Substitutions in a minibinder against an ant adenylate kinase

The target was adenylate kinase isoenzyme F38B2.4 from Formicidae, or possibly one domain of it. The site comprised a glycine-rich loop and surrounding helices and loops, rich in basic and hydrophobic side chains. Nothing was tested at the bench: all structures and effects on binding were predicted.

Target sequence: MMKTIWVIGGPGCGKGTQCDCMIEKYGFLHLSSGDLLRAEVASGSERGASLQDLMSKGLFVPTDIVLELIKEKMDKAREEGTTKTGFLIDGYPREKDQGILFEQNVCPVDLILFFDVANETLKKRLLGRAAISHRADDNEETIKKRIEIFNAKNNEIVEHYKDKVVRINAEGTVEEIFTVVTKALDALLA

Starting binder, 88 residues in three helices: GEEEAEEEKEIAERLYMFMFPQIYDDDDPKDETEQEREEDARALAELDSIFYNYMHTGNFAEFMRRFREFVTDFFQVVKEQAARKAAR

Computed backbone of the complex, before any changes:
């Protein structure tokens, strides 16, 4: 039976690299909210155009569009047999209500992989990658705020779904982290 | 009033946190050129500048004005990136 996995973690946590490893080893279909949105915008669709309009008006319907895109890709993959293993959902949910909406409209989540990195490590990684930005102090304060907002929303998800969350210490090397990831996935897929 | 200001702050934070992940990717496994990485870095810097200015001024109208312009510009960048990728 196909499994549905949410991948969560703070900005700069390195979950993208781990997703690549999971795809390579297990054959998951990776559904990135960012990739799906970019593709929708690039397609010239009415839905992509309406996303821009809604965002310009300050409306929060954009998260419903993300969920629609994810559901469509999952439905198509099930119909066509694109994966035998299941789905890695990356970038959704970012708050509790989104998770509830996913389970109501798409399917139950089977496992949540939380790539946990200390705030100071996230800050260091984000500052290092933002070194080409215009102003270092603008970046540092904004990065701190990003982490604060993420932590508040992420804590709601983890608390609500605590029985499905595997918290992974993501401070180590890619290989060290992936060893822990494989233990969780081998147990799920057994 | 204070209730309206809190609603505006919530909207600004949600819009910012929605857009940030669309631009930033810790590890991008996709085929990206240096030009595309530079375009995304400039977009992220602009988005951060817009939000930084809002954090310090509280000027929601200015935030929304700059944010609307930013979304328009960024979606055009995304379309151009996709066209270049298709051509190669």
């Amino acid at each position: 039976m196909m499994k549905t996995i949410w991948v969560i973690g703070g900005p700069g946590c390195g979950k993208g690299t781990q997703c690549d490893c999971m795809i390579e080893k297990y054959g998951f279909l990776h559904l990135s909210s960012g990739d799906l949105l970019r593709a929708e915008v690039a397609s010239g669709s009415e839905r992509g155009a309406s996303l821009q309009d809604l965002m310009s008006k300050g409306l929060f319907v954009p998260t419903d569009i993300v969920l629609e895109l994810i559901k469509e890709k999952m439905d198509k993959a099930r119909e066509e047999g694109t994966t035998k293993t299941g789905f890695l959902i990356d970038g959704y949910p970012r708050e509790k209500d989104q998770g509830i909406l996913f389970e109501q409209n798409v399917c139950p989540v089977d496992l949540i992989l939380f790539f946990d990195v200390a705030n100071e490590t996230l800050k260091k990684r984000l500052l290092g990658r933002a070194a080409i930005s215009h102003r270092a102090d603008d970046n540092e304060e904004t990065i701190k705020k990003r982490i604060e907002i993420f932590n508040a929303k992420n804590n709601e998800i983890v608390e609500h779904y605590k029985d499905k969350v595997v918290r992974i210490n993501a401070e180590g090397t890619v290989e060290e982290i992936f060893t822990v990831v494989t233990k969780a996935l081998d147990a799920l897929l057994a | 009033g204070e209730e309206e200001a809190e609603e505006e702050k919530e909207i600004a934070e949600r819009l910012y946190m929605f857009m940030f992940p669309q631009i930033y990717d810790d590890d991008d496994p996709k085929d990206e050129t240096e030009q595309e990485r530079e375009e995304d870095a400039r977009a992220l810097a602009e988005l951060d500048s817009i939000f930084y200015n809002y954090m310090h001024t509280g000027n929601f109208a200015e935030f929304m004005r700059r944010f609307r312009e930013f979304v328009t510009d960024f979606f055009q960048v995304v379309k151009e990136q996709a066209a270049r990728k298709a051509a190669r």

Every substitution was made in the binder, and each mutant was built from and compared with the current lead, initially the starting design.

Phe75Pro made predicted binding much weaker. In helix 3, the phenylalanine had rested against target Val41, Leu51 and Gln52, whereas proline only grazed Val41 and Gln52. Lacking a backbone NH, proline probably also strained the helix.

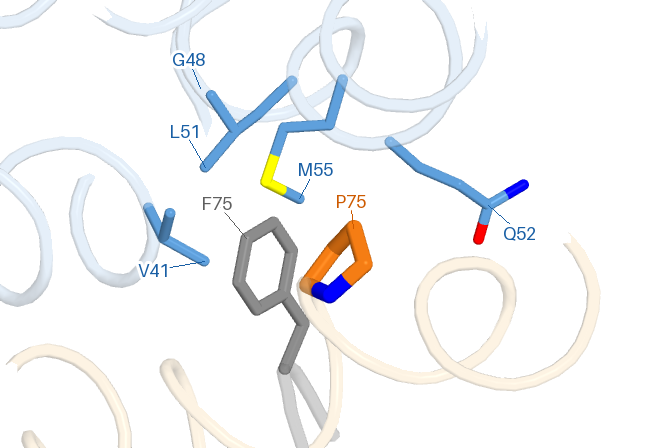
Phe75Pro near target Val41, Leu51 and Gln52, with the old side chain gray, the new one orange and target residues blue. The close-ups each come from a single predicted structure, whose polar contacts are dashed; the text goes by what most predictions agree on, which may be fewer bonds.

With Arg14Leu+Leu15Arg+Phe20Leu+Phe51Met, predicted affinity decreased. In helix 1, Leu14 stayed against target Phe60 but lost the salt bridge to Glu95, and Leu20 gave up the phenylalanine's contacts with target Pro11 and Arg146. Arg15 gained hydrogen bonds to the backbone of target Gly58 and Leu59, while Met51 kept touching target Lys145. No single cause could be isolated.

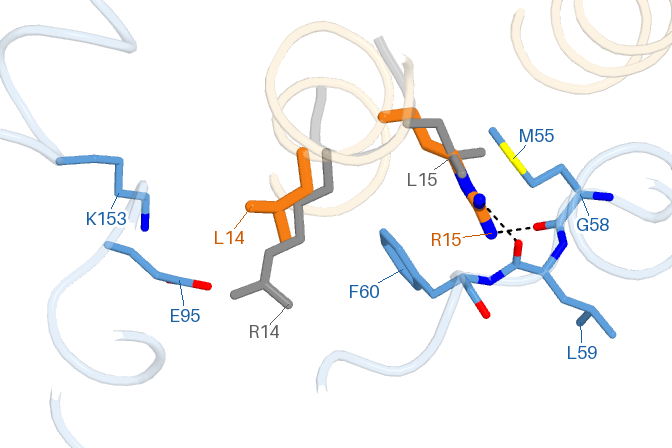
Leu15Arg and Arg14Leu near target Gly58, Leu59, Phe60 and Glu95.

Phe75Ile weakened the modelled interaction. Isoleucine still met target Val41 and Gln52 but no longer reached Leu51. The shorter side chain apparently surrendered hydrophobic contact and offered nothing in exchange.

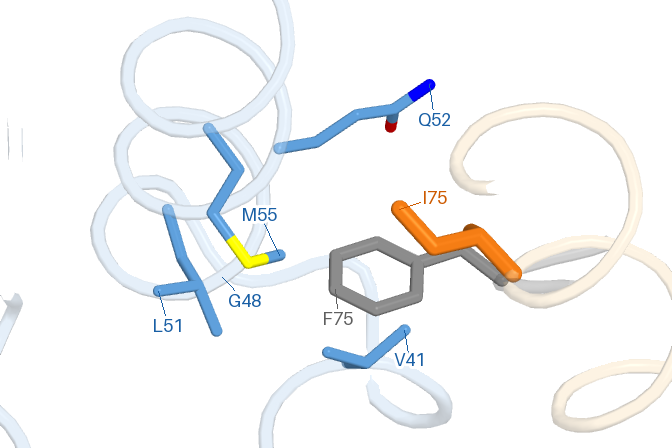
Phe75Ile beside target Val41, Leu51 and Gln52.

The mutant Gln22Glu+Asp40Pro+Met55Gln+Phe75Tyr was far less likely to bind, by the model. It could not be placed reliably on the target, so its contacts were unknown. Proline in helix 2 was one suspect, since it could distort the helix and removed the aspartate that had paired with target Arg38.

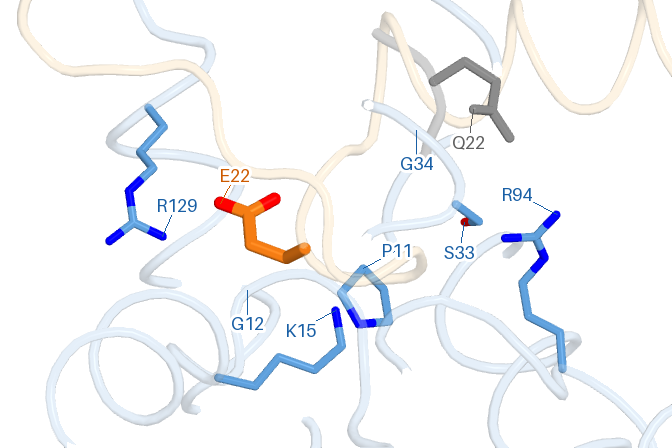
Gln22Glu, with the mutant laid onto the earlier design's pose, near target Ser33, Gly34 and Arg94.

Gln22Met increased predicted affinity. At the end of helix 1, glutamine had touched target Leu37 and hydrogen-bonded to Arg38 through its backbone. Methionine preserved both and also lay against Arg38. A flexible, nonpolar chain plausibly suited the leucine and the aliphatic stem of the arginine. This mutant became the current lead.

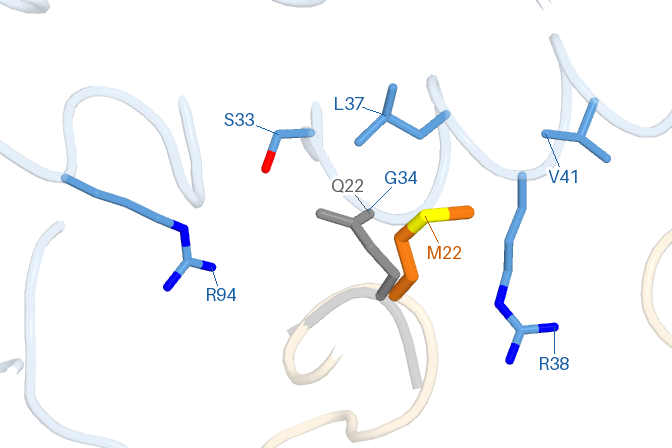
Gln22Met beside target Leu37 and Arg38.

For Phe20Ala+Pro21Ala+Arg68Lys+Val77Leu, the predicted effect was positive. Ala20 lost target Pro11 but stayed against Arg146 and gained a backbone hydrogen bond to it, while Ala21 largely withdrew from target Arg94. Nearby, the backbones of binder Ile23 and Tyr24 bonded to target Arg38 and Arg146, respectively, although binder Tyr16 and Asp48 lost their polar links to Arg146. Lys68 still touched target Ser56, and position 77 remained off the interface. The alanines may have let the main chain settle against the arginines, but neither was tested alone. All four substitutions were carried forward into the current lead.

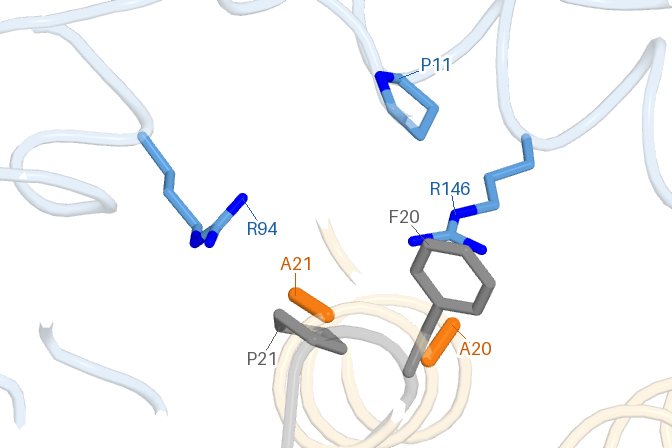
Phe20Ala and Pro21Ala near target Pro11, Arg94 and Arg146.

Arg14Asn left predicted binding about the same and was not kept. Asparagine retained target Phe60, losing both the salt bridge to Glu95 and the like-charge approach to Lys153. The lost attraction and repulsion may have cancelled.

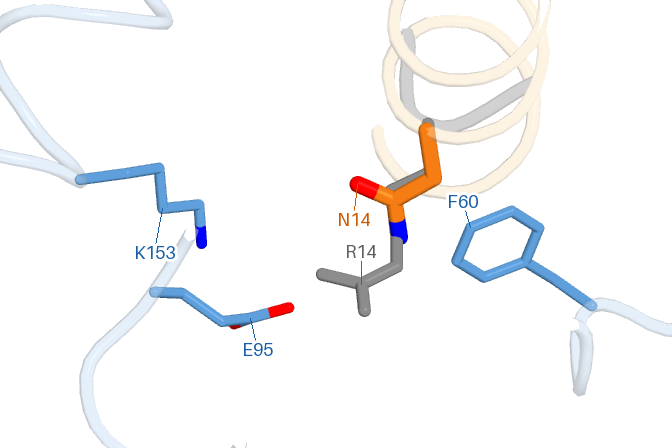
Arg14Asn among target Phe60, Glu95 and Lys153.

The predicted effect of Asp25Asn+Arg37Lys+Leu44Val+Met64Pro was negative. Asp25, in the loop after helix 1, had formed salt bridges with target Lys15 and Arg94; neutral asparagine instead hydrogen-bonded to Lys15 and Ser32. Pro64 lost target Gly58, while positions 37 and 44 had made little contact to begin with. Removing a charge from this basic pocket and putting proline in helix 3 were both plausible causes.

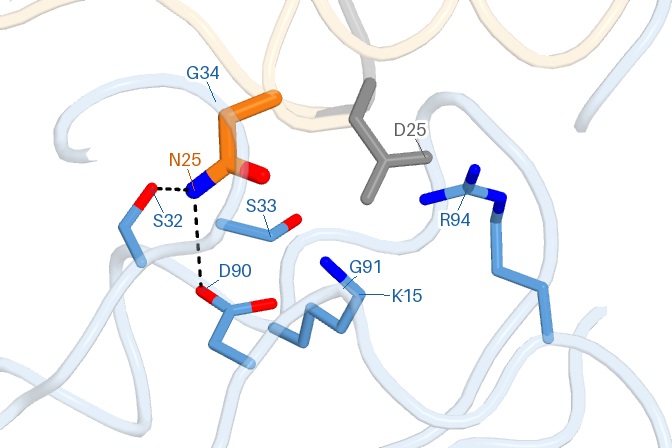
Asp25Asn near target Lys15, Ser32 and Arg94.

Predicted affinity was essentially unchanged by Met55Gln, which was not adopted. The binder's methionine in helix 2 had lain across target Glu141, Thr142 and Lys145. Glutamine traded that packing for a hydrogen bond to Thr142, seemingly an even exchange on this polar surface.

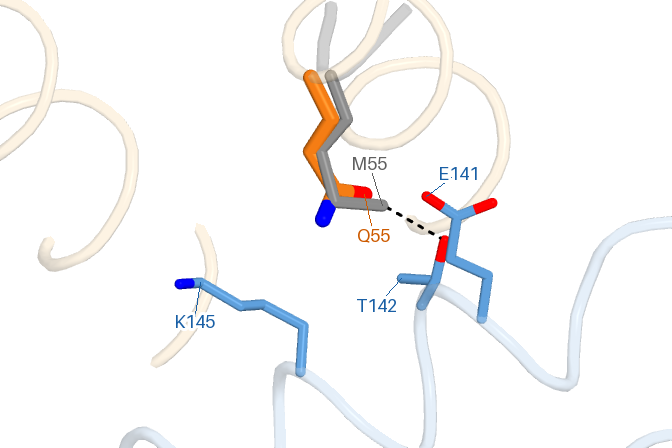
Met55Gln facing target Glu141, Thr142 and Lys145.

With Leu15Phe+Asp28Glu+Glu32Phe+Phe75Tyr, the modelled interaction got weaker. Phe15 extended its contact from target Met55 to Gly58, Leu59 and Phe60, Tyr75 added target Met55, and Phe32 remained peripheral. However, Glu28 lost the aspartate's salt bridge to target Arg129, and the backbone bonds from binder Ala20 and Tyr24 to target Arg146 disappeared. The extra packing apparently did not repay the polar losses.

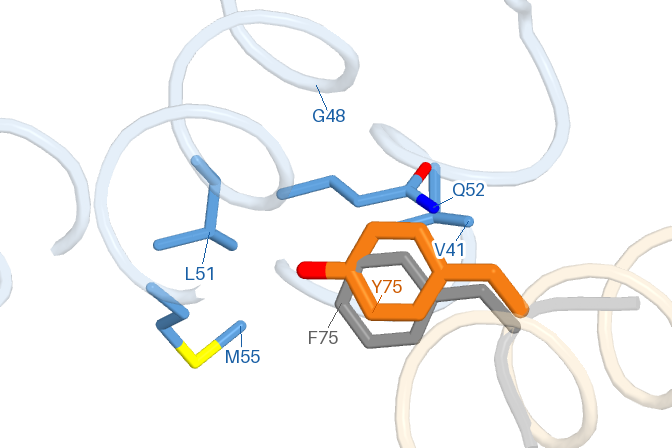
Phe75Tyr near target Val41, Leu51, Gln52 and Met55.

Predicted binding was much weaker for Met22Glu+Ile23Leu+Tyr24Gln+Thr72Ser. Glu22 kept its backbone bond to target Arg38 but no longer nestled against it, and Leu23 lost its own bond to that arginine. Gln24 touched target Pro11 in place of the tyrosine's contacts with Leu126, Arg129 and Arg146. Ser72 dropped the hydrogen bond to target Gln52. The losses probably accumulated.

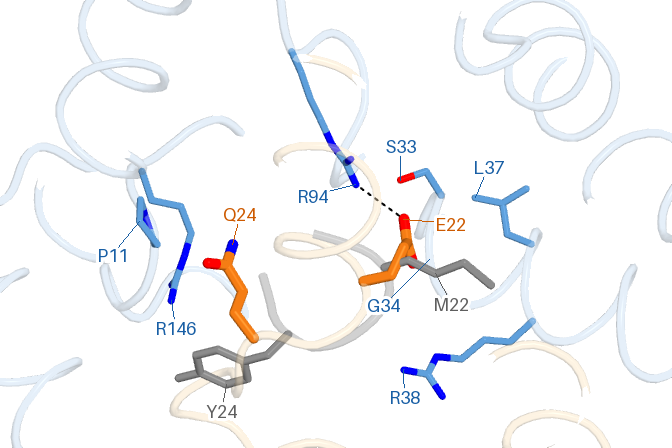
Met22Glu and Tyr24Gln near target Pro11, Leu37, Arg38 and Arg146.

Ile11Ala+Asp40Tyr+Phe51Met+Phe74Leu decreased predicted affinity. Ala11 no longer reached target Phe60, and Tyr40 replaced a salt bridge to target Arg38 with simple packing. Met51 maintained contact with target Thr142, and position 74 had hardly been engaged. The first two changes seemed likelier causes, though binder Ala20 also lost its bond to target Arg146.

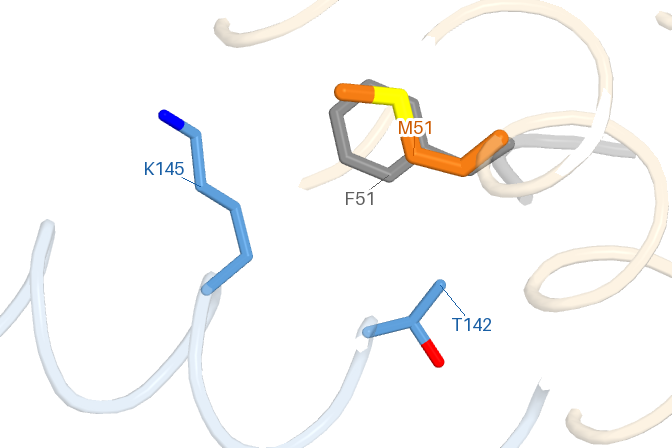
Phe51Met beside target Thr142 and Lys145.

By the model, Arg14Glu+Phe18Pro+Ile23Val+Tyr24Phe was less likely to bind. Phe18 had occupied a hydrophobic patch of target Leu37, Leu51, Met55 and Val61, which proline vacated as the pose shifted. Glu14 lost the pairing with target Glu95, Val23 kept its backbone bond to target Arg38, and Phe24 retained only target Arg129. Proline in helix 1 was the main suspect, particularly as losing the Glu95 pairing had been tolerated before.

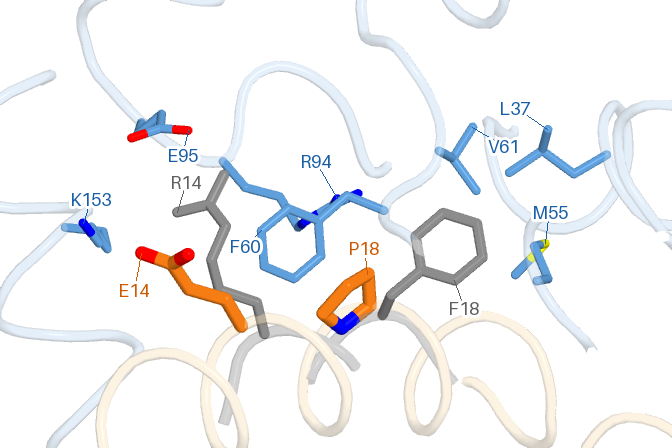
Phe18Pro and Arg14Glu near target Leu37, Met55, Phe60, Val61 and Glu95.

Glu38Asp+Phe67Tyr+Phe75Thr+Gln81Glu had a roughly neutral predicted effect and was set aside. Asp38 lost target Ile132, and Tyr67 moved from target Met55 to Gly58. Like isoleucine earlier, Thr75 missed target Leu51, but it added a hydrogen bond to Gln52. Glu81 turned a hydrogen bond with target Arg38 into a salt bridge. These polar gains may have offset the lost packing.

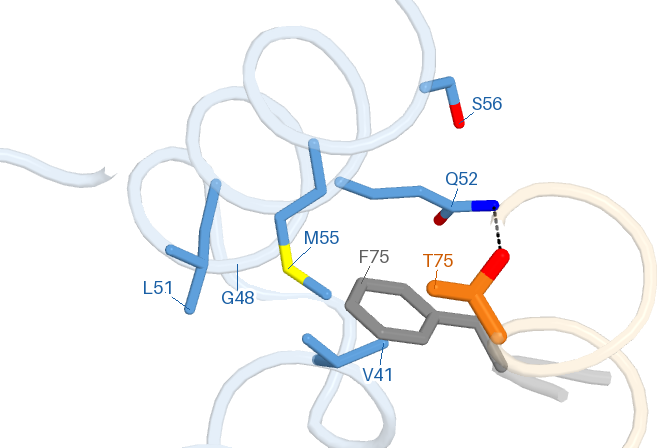
Phe75Thr near target Val41, Leu51 and Gln52.

Met64Lys made little difference to predicted binding, and the current lead stayed. Both side chains reached from helix 3 to target Gly58, suggesting that a long aliphatic stem sufficed, whether or not its tip was charged.

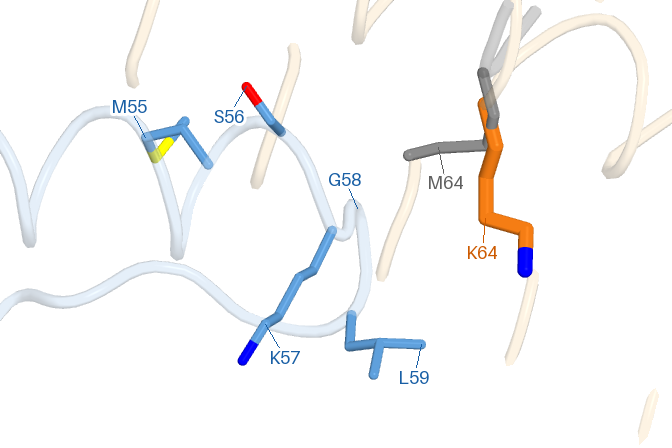
Met64Lys beside target Lys57, Gly58 and Leu59.

For Ala20Glu+Asp25Tyr+Phe74Asn+Ala82Ser, predicted affinity fell sharply. Glu20 formed salt bridges with target Arg94 and Arg146 but lacked the alanine's backbone bond. Tyr25 touched target Leu126, abandoning the aspartate's links to Gly12, Lys15 and Arg94. Asn74 made no lasting contact, and Ser82 bonded to the backbone of target Arg38. The pose shifted, perhaps because larger side chains crowded the pocket.

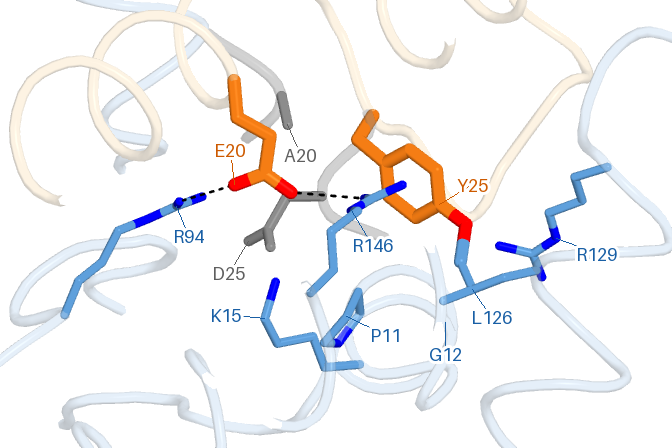
Asp25Tyr and Ala20Glu near target Gly12, Lys15, Arg94, Leu126 and Arg146.

The best design overall carried Phe20Ala+Pro21Ala+Gln22Met+Arg68Lys+Val77Leu. Its predicted binding was far stronger than that of the starting design, and its interface was modelled with confidence.

Final sequence: GEEEAEEEKEIAERLYMFMAAMIYDDDDPKDETEQEREEDARALAELDSIFYNYMHTGNFAEFMRRFKEFVTDFFQLVKEQAARKAAR

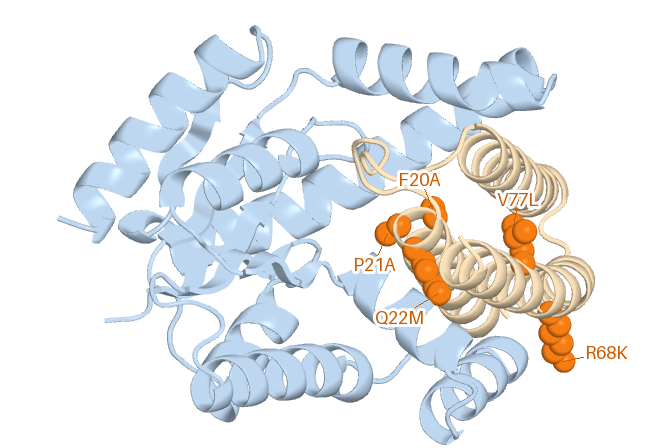
The final complex, with the target pale blue, the binder pale orange and side chains that differ from the start as orange spheres.

The predictions favored a binder that met the target's basic residues with main-chain hydrogen bonds and acidic side chains, and covered the adjacent hydrophobic patch. The clearest single-substitution evidence supported nonpolar methionine at binder position 22, against target Leu37 and Arg38, and phenylalanine over isoleucine or proline at 75, against target Val41, Leu51 and Gln52.

Combined mutants pointed, less certainly, to small residues at binder positions 20 and 21, aromatics at 18 and 24, and aspartates at 25, 28 and 40, facing target Lys15 and Arg94, Arg129, and Arg38, respectively. Every mutant that lost the backbone bond from binder Ala20 to target Arg146 had weaker predicted binding. Binder positions 14, 55 and 64 tolerated the polar replacements tested singly. The predictions argued against introducing proline into the helices, removing the loop's acidic contacts, or adding bulk at the expense of backbone hydrogen bonds.